The target is the UPF0102 protein CMK02_01545 from Gammaproteobacteria.

Target sequence: MRALARGRQAEDLAVQQVQRAGLQVLARNARFKGGELDLVALDGEQLVIIEVRARAVGRFGTAADSVTPTKQARLVRATQAWLQQQRCHQHRSIRFDVLAFDGDAPPQWIRHAFDVGGG

Starting binder sequence: MKKKLSKKKRKKLERIAKEIKKFMKKDIEEYAKKHGKKPAKEEMKIYKRIFEAFMRFLAKLFQ

This is the structural model for those sequences.
């Protein structure tokens, strides 16, 4: 796989990594008006929204500086839209993770363990 | 030892929070226009849950 297909390759690799970690993939590339979810998975009872990045994120990779309100609002909106369609998951606590692939380096999985409303 | 967020990073997070709330308010208004009523109390709790989880996620990324 070459750099030209990194986005699609990253998504395929992300599914494999998520499944290898024991999470159940519920959806991939879910599209809604005004937003998109890369991966939705279950980690036990917790719903995990996973942003798949084809580049590493970190302090020196300008991840915080590249975060835009519009992109983040779209992710939140897509999460709401998905849950409106998936009533059986509406009771779950929610977590957002980033799974980043940077060339041939091992993937970086940034997990946020805190529950929404569950804590 | 956990580092405290800089004033600059904190202001950026507050601006992002404002924009997310603005989009969520629009989404709720669009729902109300389409359905003739606001989302149910339980659905409103989902909006709050998502917002809180996402803001914790962003705060961690900014560290």
């Amino acid at each position: 796989m070459r750099a030209l297909a990194r986005g699609r390759q990253a998504e395929d690799l992300a599914v494999q990594q998520v499944q290898r970690a024991g999470l159940q993939v519920l959806a991939r590339n879910a599209r809604f008006k005004g937003g998109e979810l890369d991966l939705v998975a279950l980690d036990g009872e917790q719903l995990v929204i996973i942003e798949v990045r084809a580049r590493a994120v970190g302090r020196f990779g300008t991840a915080a500086d590249s975060v835009t309100p519009t992109k983040q609002a779209r992710l939140v909106r897509a999460t709401q839209a998905w849950l409106q369609q998936q009533r059986c998951h509406q009771h779950r606590s929610i977590r957002f993770d980033v799974l980043a692939f940077d060339g041939d380096a091992p993937p970086q999985w940034i997990r946020h363990a805190f529950d929404v409303g569950g804590g | 030892m956990k580092k405290k967020l800089s004033k600059k990073k904190r202001k950026k997070l507050e601006r992002i929070a404002k924009e997310i709330k603005k989009f969520m308010k629009k989404d709720i208004e669009e729902y109300a226009k389409k359905h003739g009523k606001k989302p149910a109390k339980e659905e409103m709790k989902i909006y709050k849950r998502i917002f809180e989880a996402f803001m914790r996620f962003l705060a961690k990324l900014f560290q």

All structures and binding effects described here are computed estimates that await experimental confirmation.

The first candidate mutates Met24 to Val in the binder's first helix, and the change seems to do nothing for predicted binding. The starting design has no reliably modelled position on the target, and the shorter, branched side chain does not supply one. The starting design remains the running best.

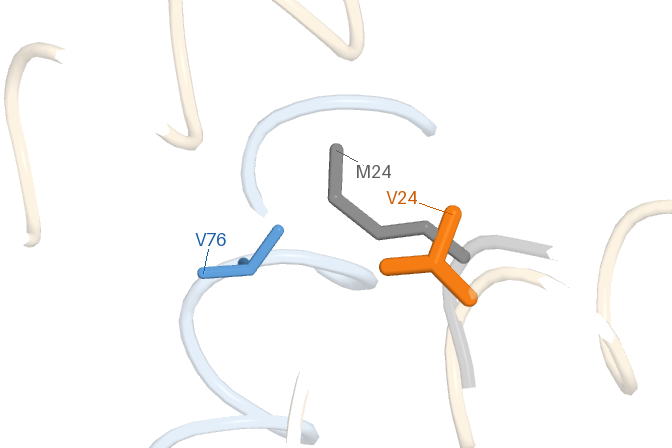
Met24 to Val is shown near target Val76, with the old side chain in gray, the new one in orange and target residues in blue, as in all the close-ups. Only one of the repeated predictions is pictured each time, with dashes for its possible hydrogen bonds; the text goes by what most predictions agree on, which may be fewer bonds.

In the predictions, Ile46 to His, in the second helix, appears to be neutral. The placement of the binder is as uncertain with the polar ring as with the hydrocarbon side chain, so no contact can be assigned to either. Ile46 stays.

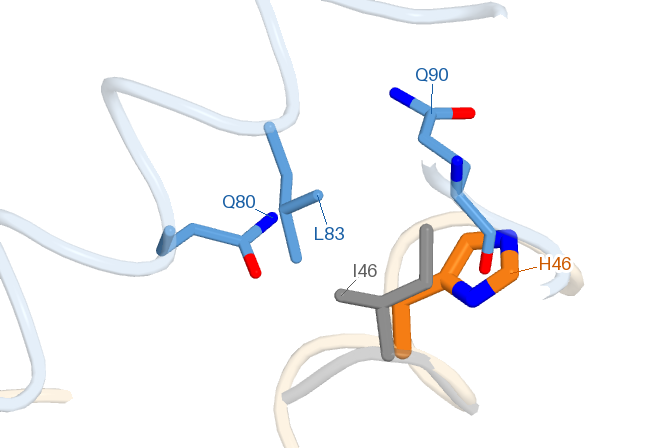
Ile46 to His is shown with target Gln80, Leu83 and Gln90.

The Lys12 to Arg variant's predicted affinity for the target is about the same. This first-helix mutation keeps the positive charge, and the arginine just grazes target Asp65, where the lysine had no dependable placement. So marginal a contact apparently adds little, and Lys12 is retained.

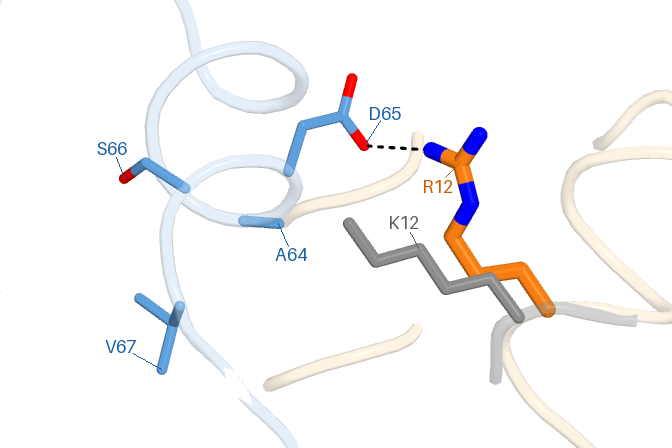
Lys12 to Arg is shown with target Ala64, Asp65, Ser66 and Val67.

With Ile16 to Glu, one turn further along, the binder is expected to bind much as before. The glutamate accepts a hydrogen bond from target Gln72, whereas no contact could be trusted for the isoleucine. An exposed hydrogen bond competes with water, which may explain why it brings no benefit. The mutation is set aside.

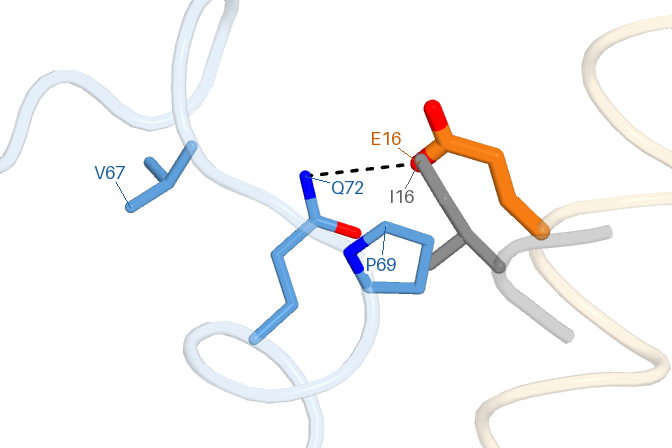
Ile16 to Glu is shown with target Val67, Pro69 and Gln72.

Predicted binding with Lys3 to His holds at its starting level. The residue lies in the loop at the binder's N-terminus, and the complex remains poorly defined with either side chain. The running best is unchanged.

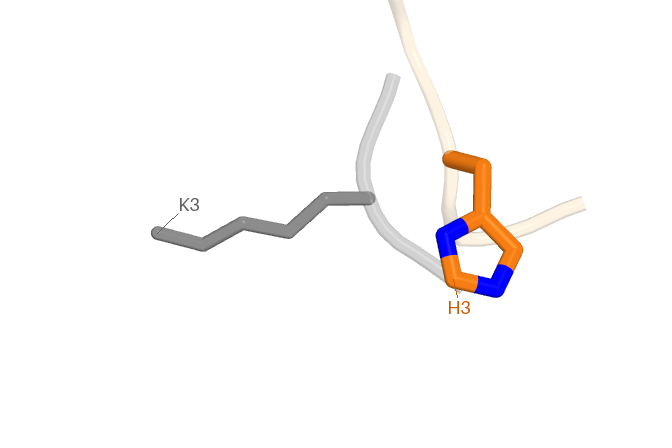
Lys3 to His is shown with the old binder laid onto the new pose and no target residue near enough to draw.

The Glu19 to Val change seems to help predicted binding greatly. The binder now takes up a defined position, with Val19 of its first helix packed against target Pro69. A proline ring offers a small nonpolar surface, which plausibly suits valine better than a carboxylate that is costly to strip of water. Valine is also the weaker helix former, so the gain more likely arises at the interface. This candidate becomes the running best, and Val19 is carried forward.

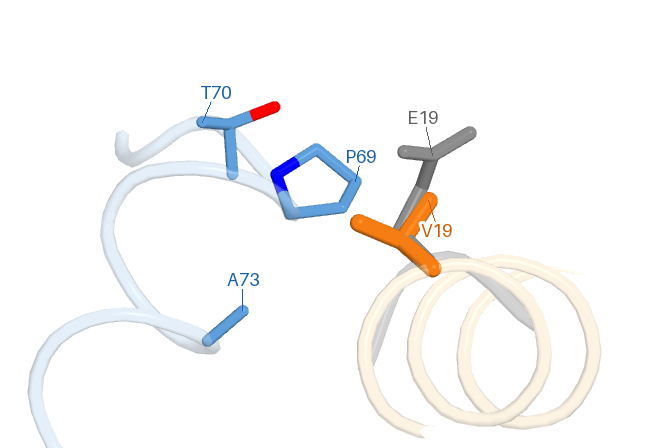
Glu19 to Val is shown with target Pro69, Thr70 and Ala73.

According to the calculations, Phe57 to Ile appears to compromise binding severely. In the running best, this second-helix phenylalanine lies against Phe96, Asp97 and Val98 on a target strand. With isoleucine, the binder can no longer be placed with confidence. A shorter, branched side chain probably cannot cover the same surface as a flat ring, and Phe57 is kept.

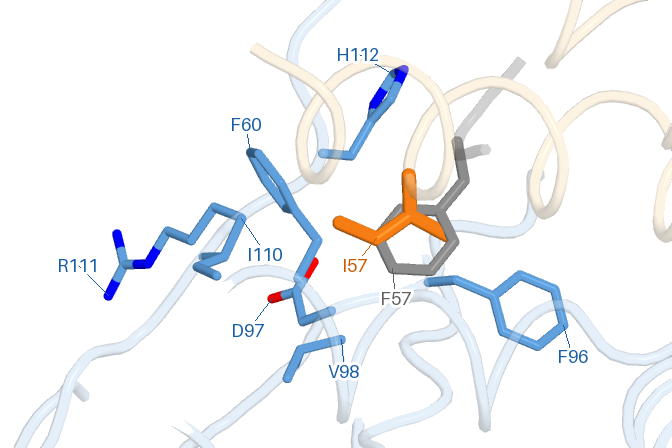
Phe57 to Ile is shown with nearby target residues including Phe96, Asp97 and Val98.

The Ile20 to Phe variant's computed affinity falls sharply. Binder Ile20, in the first helix, rests on Ala73 and Val76 of a target helix, and the mutation leaves the complex without a well-defined arrangement. The likely cause is bulk, since closely packed helices leave little room for a rigid ring. Ile20 stays.

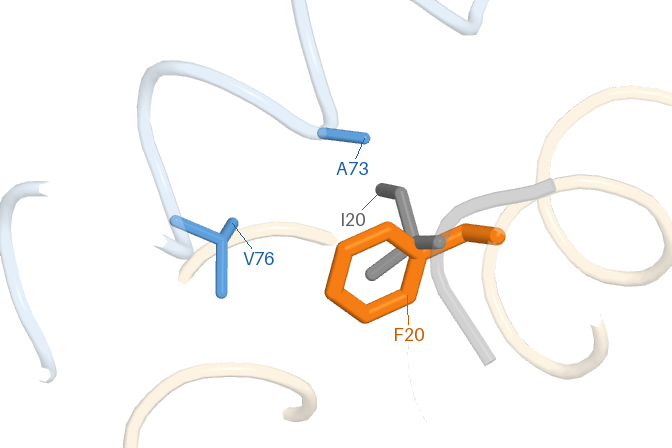
Ile20 to Phe is shown with target Ala73 and Val76.

With Arg49 to Leu, the modelled binder may well bind the target far less avidly. This second-helix arginine hydrogen bonds to the backbone of target Gln90 and also packs against target Ile94. Leucine preserves the packing but cannot form the hydrogen bond, which suggests that the polar tip is what matters. Arg49 is retained.

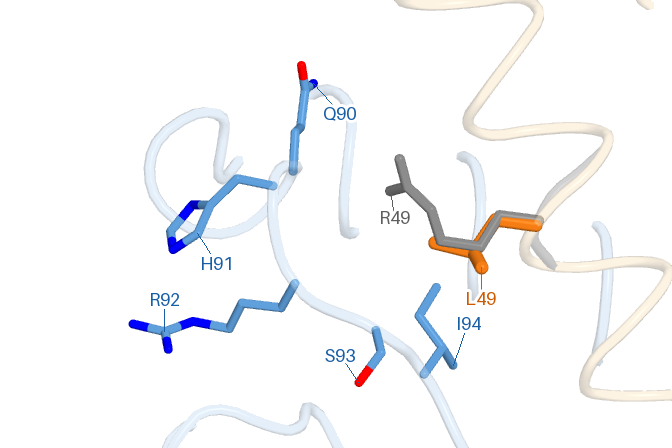
Arg49 to Leu is shown with target Gln90, His91, Arg92, Ser93 and Ile94.

Predicted binding with Phe57 to Leu worsens greatly. Leucine still reaches target Phe96 and Val98 but gives up Asp97. Elsewhere, binder Ile50 gains a contact with target Phe96, while binder Arg49 loses its contact with target Ile94. Together with the isoleucine result, this suggests that hydrophobicity alone cannot replace the ring, and the mutation is dropped.

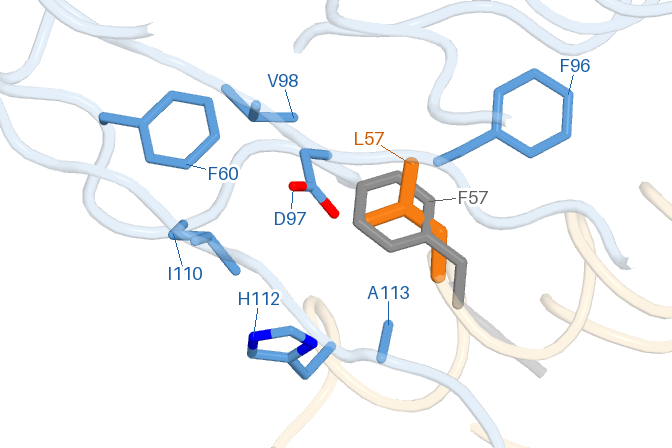
Phe57 to Leu is shown with target residues including Phe96, Asp97, Val98 and Ile110.

The Gln63 to Tyr change seems to hurt predicted binding. Neither side chain makes a lasting contact with the target from this position at the binder's C-terminus, so the contacts do not explain the decline. Gln63 stays.

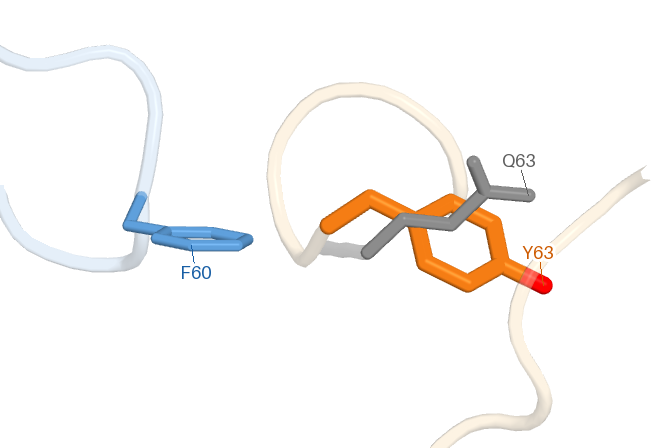
Gln63 to Tyr is shown with target Phe60.

In the predictions, Ala53 to Gly appears to weaken binding a great deal. From the second helix, the alanine's methyl group sits against target Ile94 and Phe96, and without it the binder's placement becomes uncertain. Glycine both removes that packing and makes a helix more flexible, and either effect could contribute. Ala53 is kept.

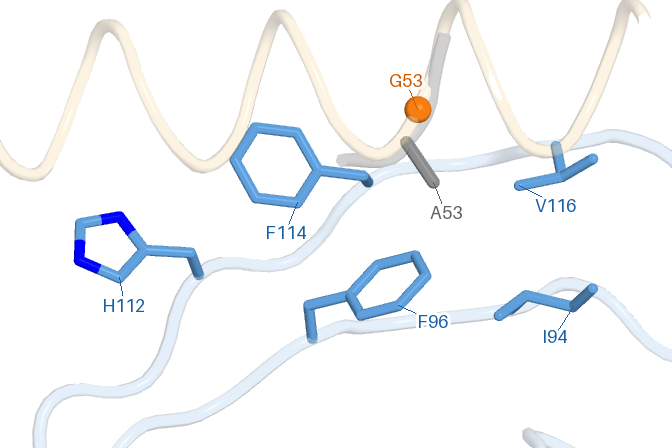
Ala53 to Gly is shown with target residues including Ile94, Phe96 and Phe114.

The Ala53 to Lys variant's predicted affinity decreases steeply. The alanine's contacts with target Ile94 and Phe96 again give way to an ill-defined complex. Lysine forms helices readily, but it brings length and charge to a nonpolar patch. The two substitutions together imply a snug site suited to a methyl group, and the running best is unchanged.

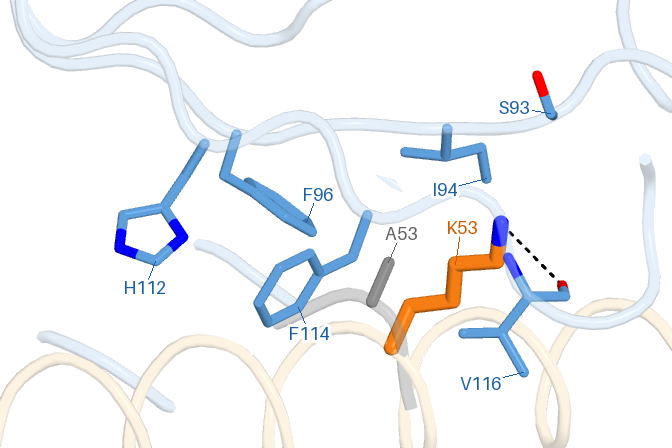
Ala53 to Lys is shown with target residues including Ser93, Ile94 and Phe96.

With Phe23 to Arg, the binder is expected to hold the target much less tightly. This first-helix phenylalanine packs against target Thr70, Ala73 and Arg77. The replacement loses that packing and sets a positive charge close to target Arg77, so repulsion probably compounds the loss of the ring. Phe23 remains.

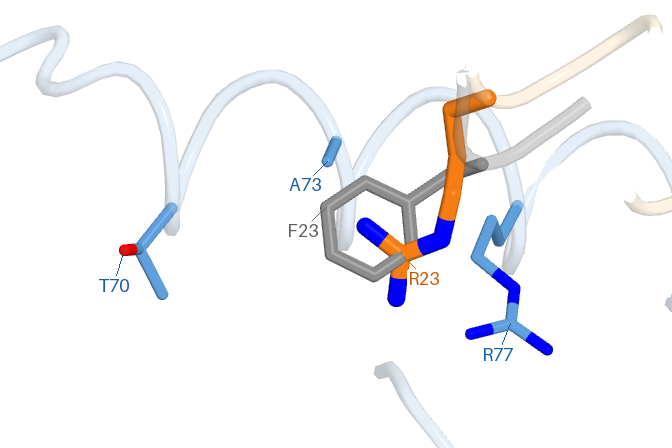
Phe23 to Arg is shown with target Thr70, Ala73 and Arg77.

Computed binding with Phe57 to Tyr worsens, though less than with isoleucine or leucine. Tyrosine keeps the contacts with target Phe96, Asp97 and Val98. Binder Lys12 gains a hydrogen bond to the backbone of target Val67, binder Phe62 packs on that same valine, and binder Arg49 loses target Ile94. These shifts do not clearly account for the decline. The ring seems to preserve much of the fit, with the added hydroxyl perhaps poorly accommodated, and Phe57 is retained.

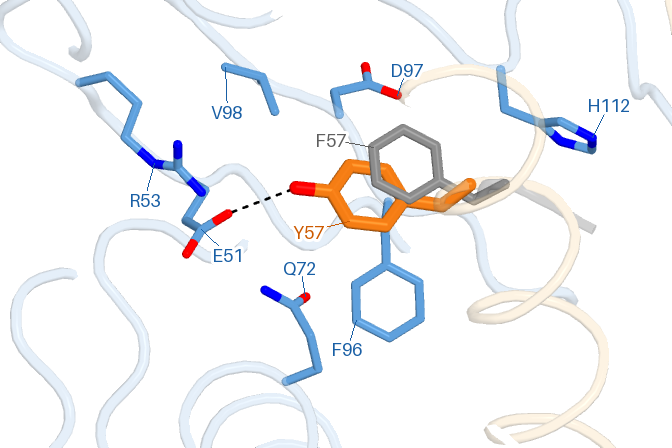
Phe57 to Tyr is shown with target residues including Gln72, Phe96, Asp97 and Val98.

The Phe54 to Leu change seems to improve predicted binding substantially. In the second helix, the phenylalanine touches target Gln72, Leu75, Val76 and Phe96, whereas leucine touches only Gln72 and Phe96. Binder Lys12, however, now hydrogen bonds to the backbone of target Ala64 and Val67, and binder Ile20 gains target Gln72, although binder Arg49 loses target Ile94. The smaller side chain may let the first helix settle more closely, so that reduced contact at one position buys a better fit overall. Leu54 joins Val19 in the running best.

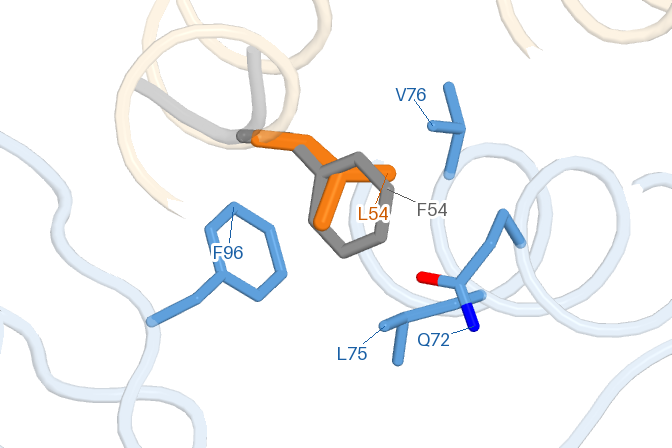
Phe54 to Leu is shown with target Gln72, Leu75, Val76 and Phe96.

According to the calculations, Glu43 to Asn appears to boost binding. The glutamate, early in the second helix, only brushes target Gln80 and Gln84. The asparagine packs against Gln84 and hydrogen bonds to Gln80 through its own backbone. Binder Tyr47 also gains target Val76, while binder Lys60 and Leu61 lose target His112 and Ile110, respectively. Because the new hydrogen bond uses the backbone, the shorter, neutral side chain probably helps by allowing a closer approach. Asn43 is carried forward.

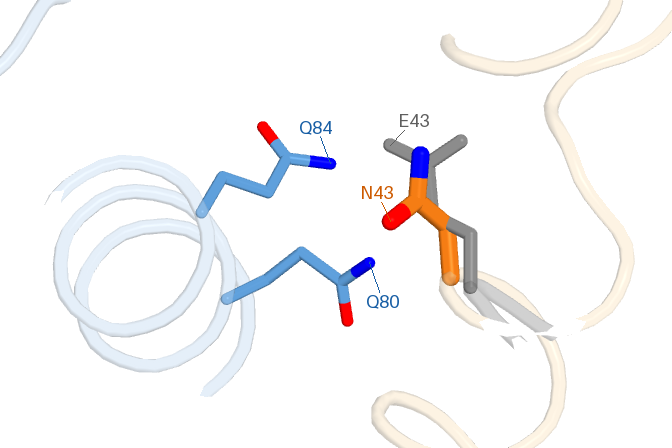
Glu43 to Asn is shown with target Gln80 and Gln84.

The best design overall therefore combines Glu19 to Val, Phe54 to Leu and Glu43 to Asn. It has a confidently modelled interface and is predicted to bind far better than the starting design.

Final binder sequence: MKKKLSKKKRKKLERIAKVIKKFMKKDIEEYAKKHGKKPAKENMKIYKRIFEALMRFLAKLFQ

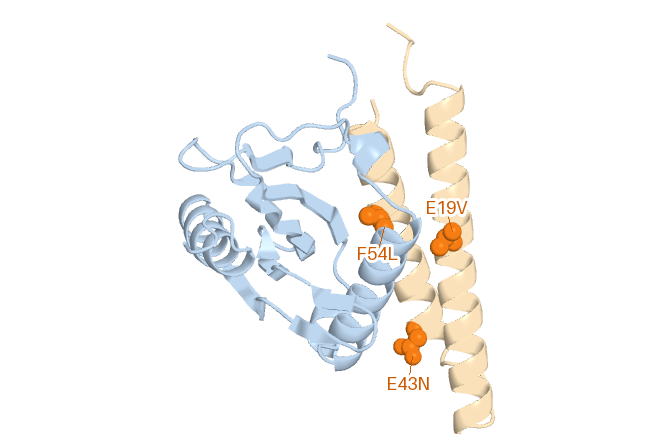
The whole final complex is shown with the target in pale blue, the binder in pale orange and the side chains that differ from the start as orange spheres.

Against this target, the predictions favor two helices bearing nonpolar side chains of closely matched size. The binder's first helix needs a compact hydrophobic residue at position 19 for target Pro69, isoleucine at 20 for target Ala73 and Val76, and phenylalanine at 23 beside target Arg77. The second does best with alanine at 53, leucine at 54 and phenylalanine at 57, all meeting target Phe96. Binder Ile50 also packs broadly between the target's helix and strand, although it is untested by mutation.

Polar contacts frame this core. Binder Arg49 reaches the backbone of target Gln90, His91 and Arg92, and a short, neutral residue at binder position 43 suits target Gln80 and Gln84. Binder Lys12 bonds to the backbone of target Ala64 and Val67, and binder Asp27 forms a salt bridge with target Arg77, though the contribution of neither is isolated. The predictions disfavor glutamate at binder position 19, aromatic bulk at 20 or 54, positive charge at 23, leucine in place of Arg49, glycine or lysine at 53, tyrosine at 63, and every tested replacement of Phe57, especially those without a ring.